Target, a TatD DNase family protein from Sulfolobaceae: MLVDAHAHIDVKDFDKDRDQILKKCNIIVVNAGVDLESNLKSLELEKKYSNVIAAVGFHPEFVKDKINELDKCLELVEKARIISEVGLDYFWVKEDELRKKEIEILSRFLEIGEKEQKPLIIHVRGGFNDLVTILSSYKVKFVIHAFEGSIKNAKRVIELGGLISMPPILLRDKTRQEIIKNVDLEYILTETDSPFMAHEKMIRNEPCNVQLTIEKIAELKNIDIQEVEKKIENNFKKLLYL

Starting minibinder: SVASSSPRDQKYWKKLAKHMYGSDDNEIKAKMERLVRGYARGDQSDATEEEKLEAAFMAKDLERAGVPYA

Co-folded model of the target and the binder:
């Protein structure tokens, strides 16, 4: 079974063909909310589709402009099996006071994840050292979604007991390809970040495109495609405490 | 301009930029806005043939998503 660990199939881009794209292949899809509205849509999709898991979170880029939604987003975590999208973004958020608030918000989601045994799928862009420091204080299962950066930082995630996930952009991203060559398959998940991060620039991404990512991982590691698919499915089951 | 749109629409533009160009810094975002507006207004005199194709794709994607672009 294919796994898309991180998608935004709730967006209007999929309104006309959401049913079709979810039935194209044998797949389970994690749909990640970023704010109150998308969290609610995620939960609706989980009710409608047996192969969709809702994730509920609060995206760190919204720390200034959507802070009034935070308490309601935190309340919705009780209805979700996965906490996403949460984390740190120091690329778009520059002010020290707002960055401190991102840390506080992430810590609140981590407390819930630890207490309720819910995994986190985490956004990080800048602030990786702060993320590692925060995560070291919690016993949670987590994934760094759409991982980019250094092999060194990938290994730091693994040392903390986390996973990294890779989107189809891997097919055209040599830096991510080098990371895959240097990280054991047991620490890898697949995702799409649909409708974005496709294997080609002028293609709307969709969940079943993780097949292409699996094929590329198999090529880079010289492992059978079916073995890669099964290992990633098992990695995902472990993430869910299954 | 799209820069004055909702935080969610602004985030959509940033994600589209990273998808298309591997970066979403202000320079890339400005390039995208010029390309998409040129496409929408029929003024692509400064665009390459590849940029015209990119602009058409981005405009179609933004329209499907209900994100303002012109």

All structures, and every gain, loss or tie described here, were computed rather than measured.

## Mutant 1: P7L+Y12M

P7L+Y12M scored far below the starting design, which remained the incumbent. In the binder's helix 1, P7 had rested against target F62 and D65, while Y12 had hydrogen-bonded to target D13 and leaned on F196. Methionine cannot replace the tyrosine hydroxyl, a possible cost, but the mutant could not be placed reliably on the target, so its contacts were unknown.

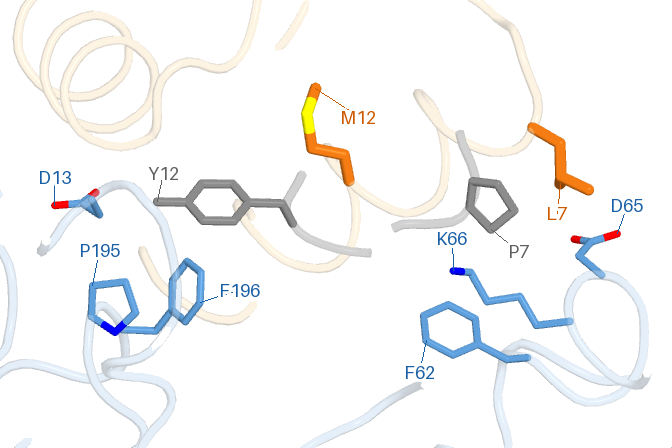
P7L+Y12M laid onto the incumbent's pose near target D13, F62, D65 and F196, with old side chains gray, new ones orange and target residues blue. Throughout, dashed lines are the polar contacts of just the one model drawn; the discussion ignores those that don't recur across predictions.

## Mutant 2: R8A+H19Y

With R8A+H19Y, both in helix 1, the modelled interaction got much weaker. Binder R8 had formed salt bridges with target D10, D35 and E37. Binder H19 had nestled against the target loop around F196, hydrogen-bonding to the backbone of M197, A198 and K201. Alanine has no charge and tyrosine is longer than histidine, so either could have hurt; no dependable binding geometry emerged to say which.

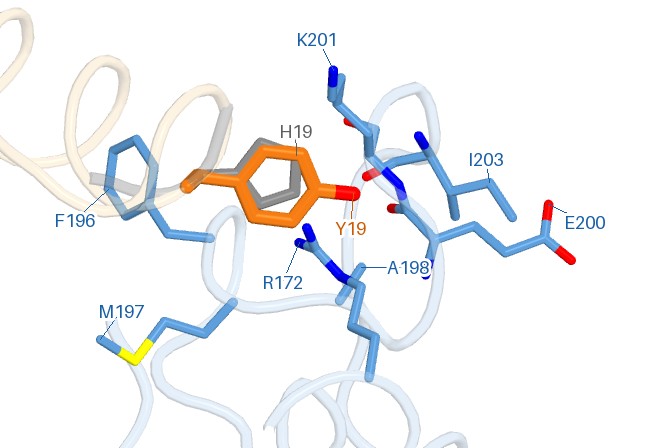
H19Y overlaid on the incumbent's pose among target F196, M197, A198 and K201.

## Mutant 3: K18R+K29L

K18R+K29L scored above the starting design and became the incumbent. In helix 1, binder R18 behaved like the lysine, forming a salt bridge with target E148 while lying against the similarly charged R125. In helix 2, binder K29 had made no lasting contact, whereas L29 met target W92. Leucine against an indole ring is a plausible hydrophobic gain, although the substitutions were not tested separately.

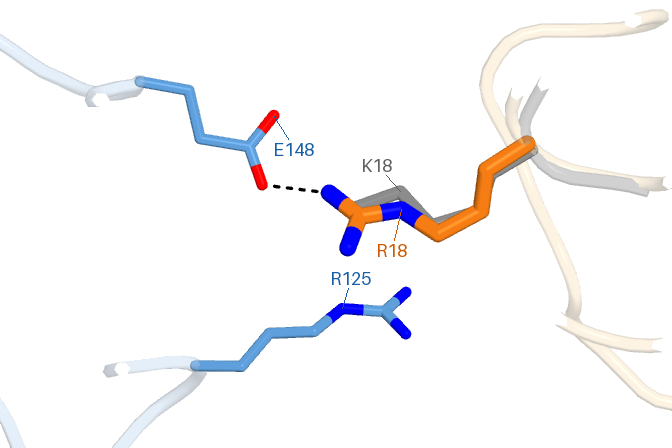
K18R beside target R125 and E148.

## Mutant 4: E50D+D61M

The modelled interaction got much stronger with E50D+D61M, and both helix 3 substitutions were carried forward. Binder D61 had sat near another negative charge, target D13; M61 instead lay against target P195 and R204. Shortening binder E50 gave up its salt bridge with target K201. Replacing repulsion with nonpolar contact seems the likelier benefit, but the result belongs to the pair.

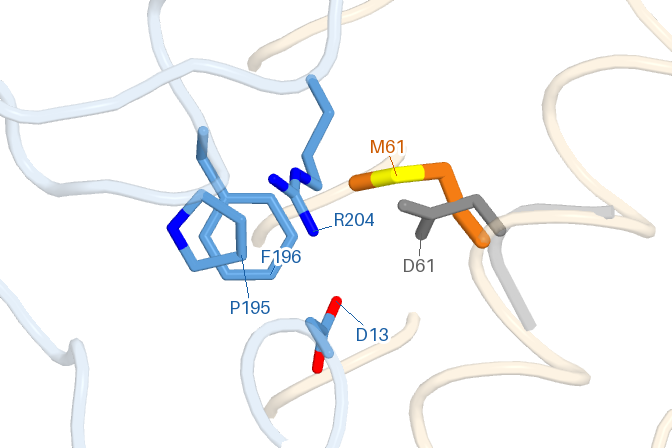
D61M with target D13, P195, F196 and R204.

## Mutant 5: P7H+Y12M

P7H+Y12M fell far below the incumbent. Binder H7 kept the proline's contacts with target F62 and D65 and added a hydrogen bond to D65. Binder M12 still reached target F196 but lost the tyrosine's hydrogen bond and packing with D13. Both mutants containing Y12M fared badly, suggesting that the phenol mattered, though each also replaced P7.

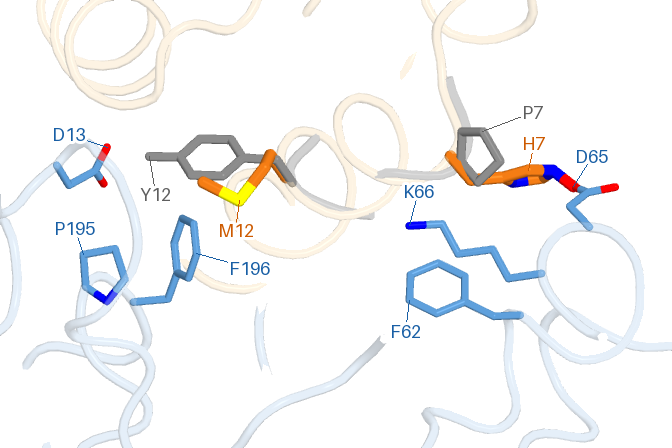
P7H+Y12M near target D13, F62, D65 and F196.

## Mutant 6: M20E+F57I

Combining M20E in helix 1 with F57I in helix 3 made the modelled interaction much weaker. Binder E20 stayed against target K201 and gained a hydrogen bond to the M202 backbone. Binder F57 had spanned target M202 and I203, but the smaller isoleucine reached only M202. Binder H19 also lost its hydrogen bonds to target R172 and M197. Reduced aromatic coverage and a disturbed histidine may have outweighed the new contacts.

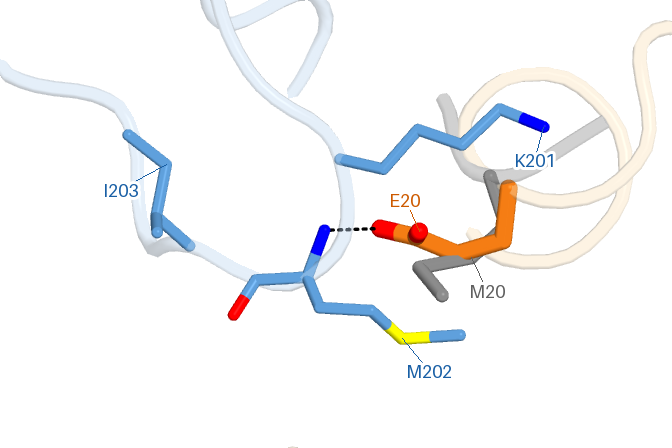
M20E alongside target K201, M202 and I203.

## Mutant 7: L53G+E54D

The helix 3 pair L53G+E54D scored far below the incumbent. Binder L53 had covered target M202, which glycine only grazed. Binder D54 preserved the glutamate's salt bridge with target K201 and its contact with M202. Suspicion therefore falls on glycine, which removes hydrophobic surface and tends to destabilize helices, though it was not tested alone.

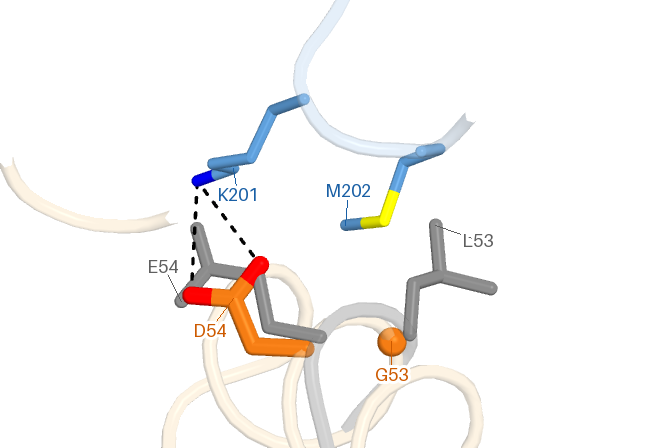
L53G+E54D facing target K201 and M202.

## Mutant 8: K14R+H19W

K14R+H19W greatly weakened the modelled interaction. In helix 1, binder R14 retained the lysine's salt bridge with target E61 and its contact with W92. Binder W19 lay against target F196, M197, A198 and I203 but made none of the histidine's hydrogen bonds, and neighbouring binder M20 parted from target K201. A larger ring was probably poor compensation for polar bonds to the loop backbone.

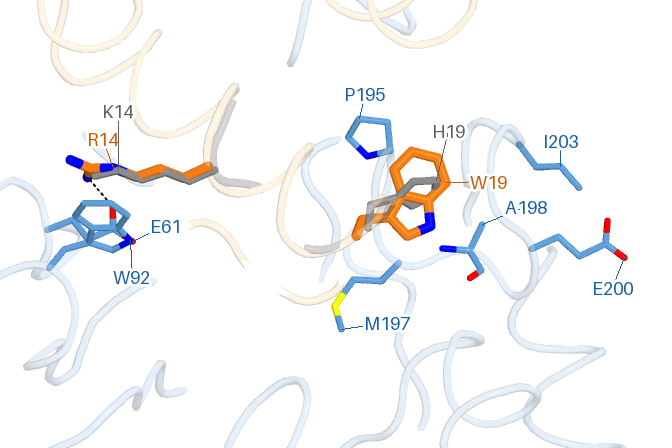
K14R+H19W with target E61, W92, M197, A198 and I203.

## Mutant 9: K15Y

On its own, K15Y scored far below the incumbent. From helix 1, binder K15 had formed a salt bridge with target D193, hydrogen-bonded to H8 and run alongside F196. Tyrosine kept only the F196 contact. This points to a need for lysine's charged tip, since nonpolar contact survived the change.

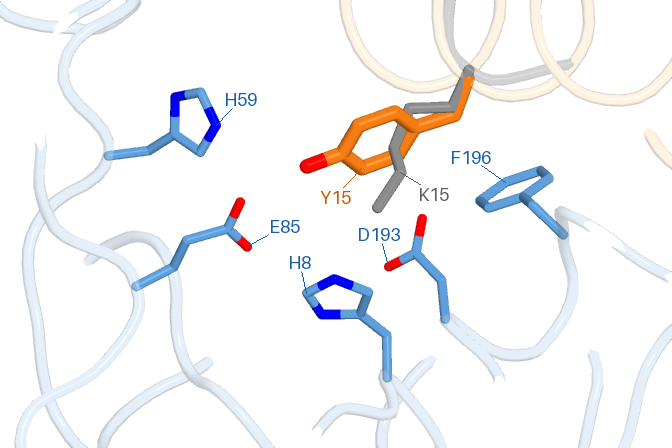
K15Y among target H8, H59, E85, D193 and F196.

## Mutant 10: L16D+R18P

L16D+R18P left the modelled interaction much weaker. Binder L16 had only brushed target F196, while R18 had paired with target E148. The mutant's placement was too uncertain to read contacts from. Proline inside helix 1 and a charge in place of leucine could both have damaged the binder's fold.

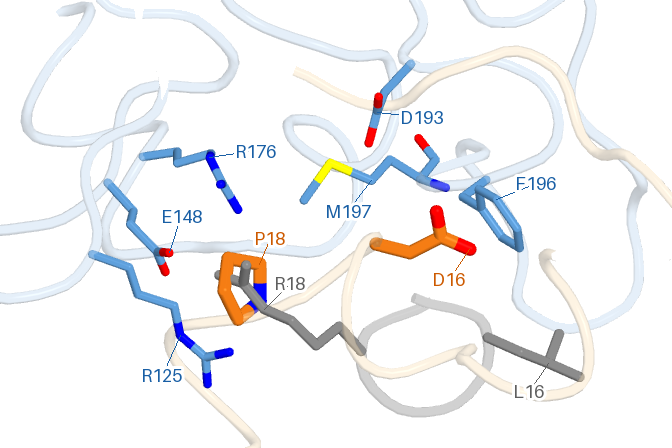
L16D+R18P superimposed on the incumbent's pose near target R125, E148 and F196.

## Mutant 11: E54W+R64E

E54W+R64E scored about level with the incumbent and was not kept. In helix 3, binder W54 lay against target K201 and M202, giving up the glutamate's salt bridge with K201. Binder E64 removed the arginine's unfavorable charge pairing with target R204 but merely skimmed K12 and D13. Gains and losses may have cancelled, or neither change mattered much.

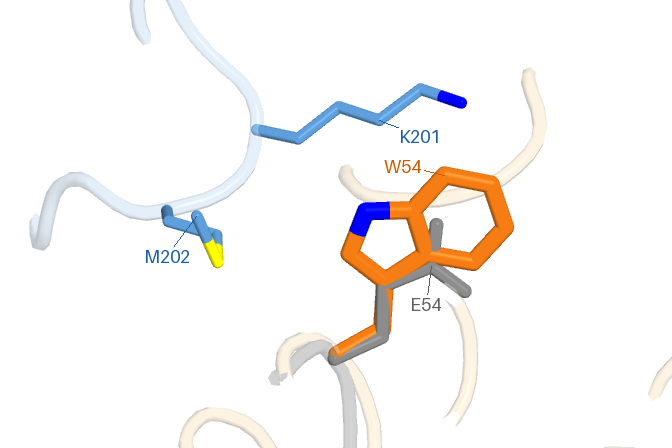
E54W next to target K201 and M202.

## Mutant 12: P7N+A65Q

The modelled interaction got weaker with P7N+A65Q. Binder N7 stayed against target F62 and D65 and added a hydrogen bond to D65. In helix 3, binder Q65 hydrogen-bonded to the backbone of target K12 and D13, which alanine had scarcely reached. Binder Y12, however, lost its packing against target D13. That loss, or the cost of stripping water from the new amides, may have outweighed the added bonds.

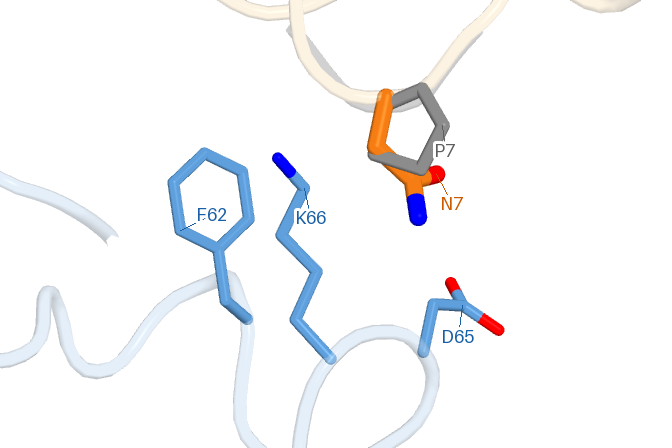
P7N beside target F62, D65 and K66.

## Mutant 13: R8L+R18Y

R8L+R18Y made little difference to the modelled interaction, and the incumbent stayed. Binder L8 lost the arginine's salt bridge with target E37 and made only glancing contact with V34, D35 and F62. Binder Y18 exchanged the salt bridge with target E148 for hydrogen bonds to E148 and R176, and touched M197. It also removed a positive charge near target R125 and R176, which may have offset the lost ion pairs.

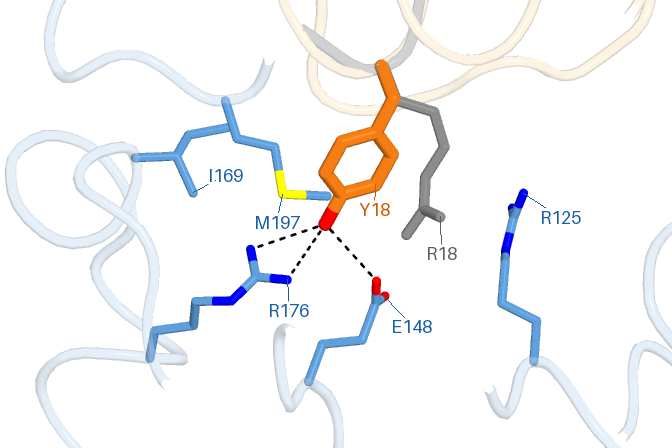
R18Y among target R125, E148, R176 and M197.

## Mutant 14: P7K+H19V

P7K+H19V landed far below the incumbent. Binder K7 kept the proline's contacts and gained a salt bridge with target D65. Binder V19 touched target F196 and M197 but lacked all the histidine's hydrogen bonds. Tyrosine, tryptophan and valine at position 19 had each accompanied a large drop, suggesting that histidine's size and ring nitrogens suited this loop, although each came with a second substitution.

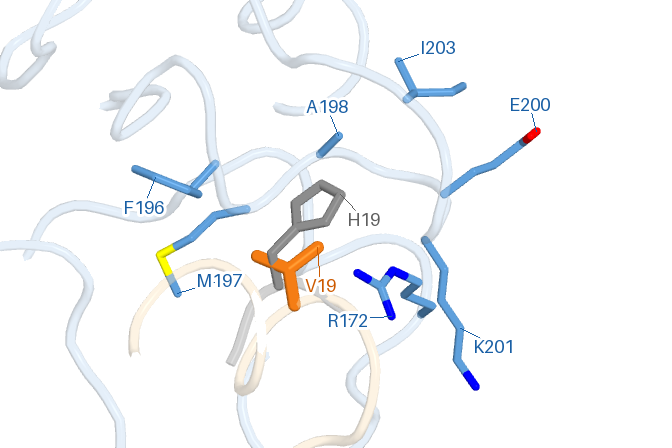
H19V with target R172, F196, M197, A198 and K201.

## Mutant 15: K11W

With K11W, the modelled interaction got stronger, and this mutant became the incumbent. In helix 1, binder K11 had lain against target H59 and F62, with a hydrogen bond to H59 and a salt bridge to E61. Tryptophan gave up those polar bonds but spread across target H8, V34, H59 and F62. Its broad ring apparently suited this aromatic and aliphatic patch, even though binder K15 lost its hydrogen bond to target H8.

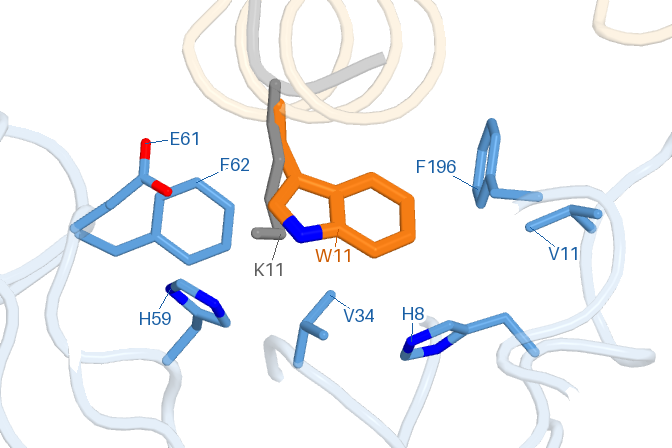
K11W amid target H8, V34, H59, E61 and F62.

## Mutant 16: D24V+R64E

D24V+R64E roughly tied with the incumbent and was set aside. Binder loop residue D24 had hydrogen-bonded to target W92 and formed a salt bridge with R125. Valine still touched W92 and made a backbone hydrogen bond to R125, perhaps making the carboxylate dispensable. Binder E64 again removed the like charge near target R204. Elsewhere, binder W11 slipped off target H59, and binder N26 off target W92.

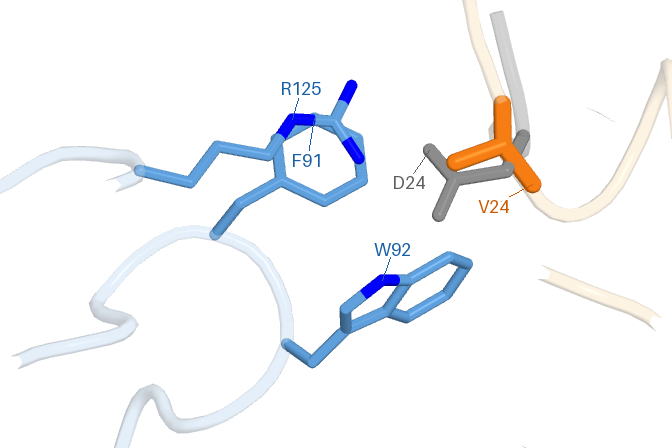
D24V near target F91, W92 and R125.

## Mutant 17: R64M

R64M left the modelled interaction essentially unchanged and was not adopted. Binder M64, in helix 3, rested against target D13 and no longer put a positive charge near R204. As with the glutamate mutants, relieving that repulsion brought no clear gain, so it was probably mild.

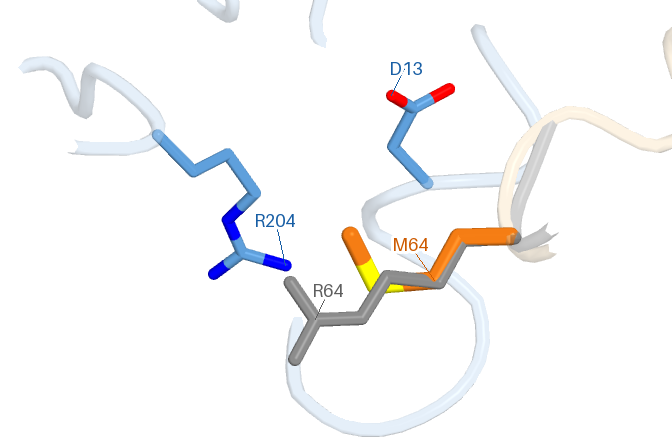
R64M with target D13 and R204.

## Mutant 18: P7A+A65S

P7A+A65S scored on a par with the incumbent, which was retained. Binder A7 held on to target F62 and D65 but lost the proline's contact with K66. Binder S65, like alanine, hardly reached target K12 and D13. Small side chains seemed acceptable at both positions, and the proline ring did not appear essential.

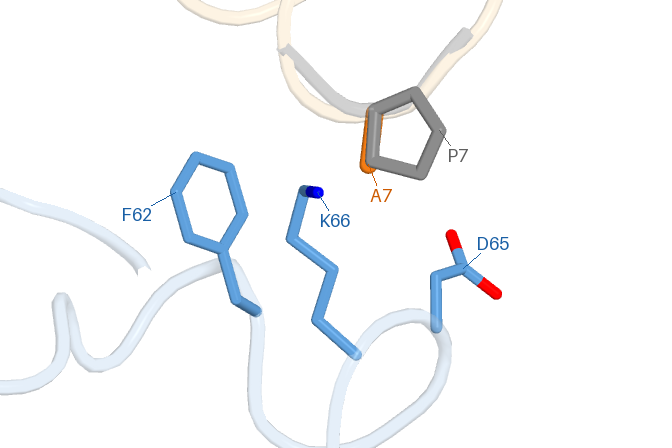
P7A facing target F62, D65 and K66.

## The best design and what the predictions favor

Mutant 15 ranked highest, scoring far above the starting design and differing from it by K11W+K18R+K29L+E50D+D61M.

Its sequence: SVASSSPRDQWYWKKLARHMYGSDDNEILAKMERLVRGYARGDQSDATEDEKLEAAFMAKMLERAGVPYA

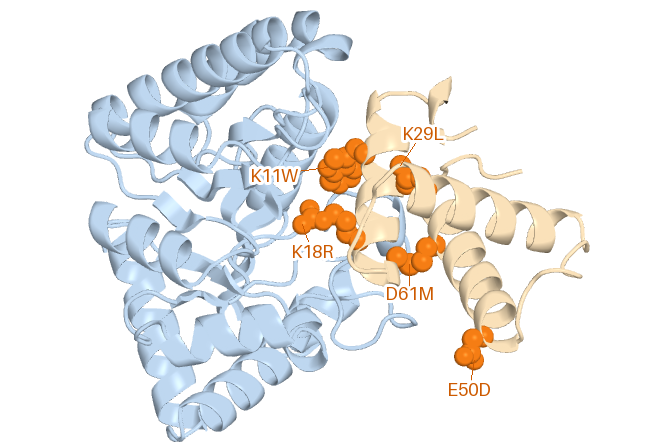
The whole final complex, with the target pale blue, the binder pale orange and side chains that differ from the start as orange spheres.

The predictions favor a binder whose helix 1 combines aromatic packing with well-placed polar groups. Single substitutions give the clearest support to tryptophan at 11, against target H8, V34, H59 and F62, and to lysine at 15, paired with target D193. Paired substitutions suggest keeping tyrosine at 12 for target D13 and F196, and histidine at 19 for the backbone of the target loop from M197 to I203. Position 18 appears to suit a partner for target E148, either arginine or tyrosine.

Beyond helix 1, the predictions lean toward hydrophobic side chains: leucine at 29 against target W92, leucine at 53 and phenylalanine at 57 near target M202 and I203, and methionine at 61 against target P195 and R204. Binder positions 8, 24, 54 and 64 look more tolerant, and proline or alanine serves at 7.

The modelled results argue against an acid at binder position 61 near target D13, glycine at 53 or proline at 18 within the helices, and trading the polar bonds of binder Y12, K15 or H19 for packing alone. Extra polar bonds from binder positions 7, 20 or 65 should not be expected to make up for disturbing those anchors.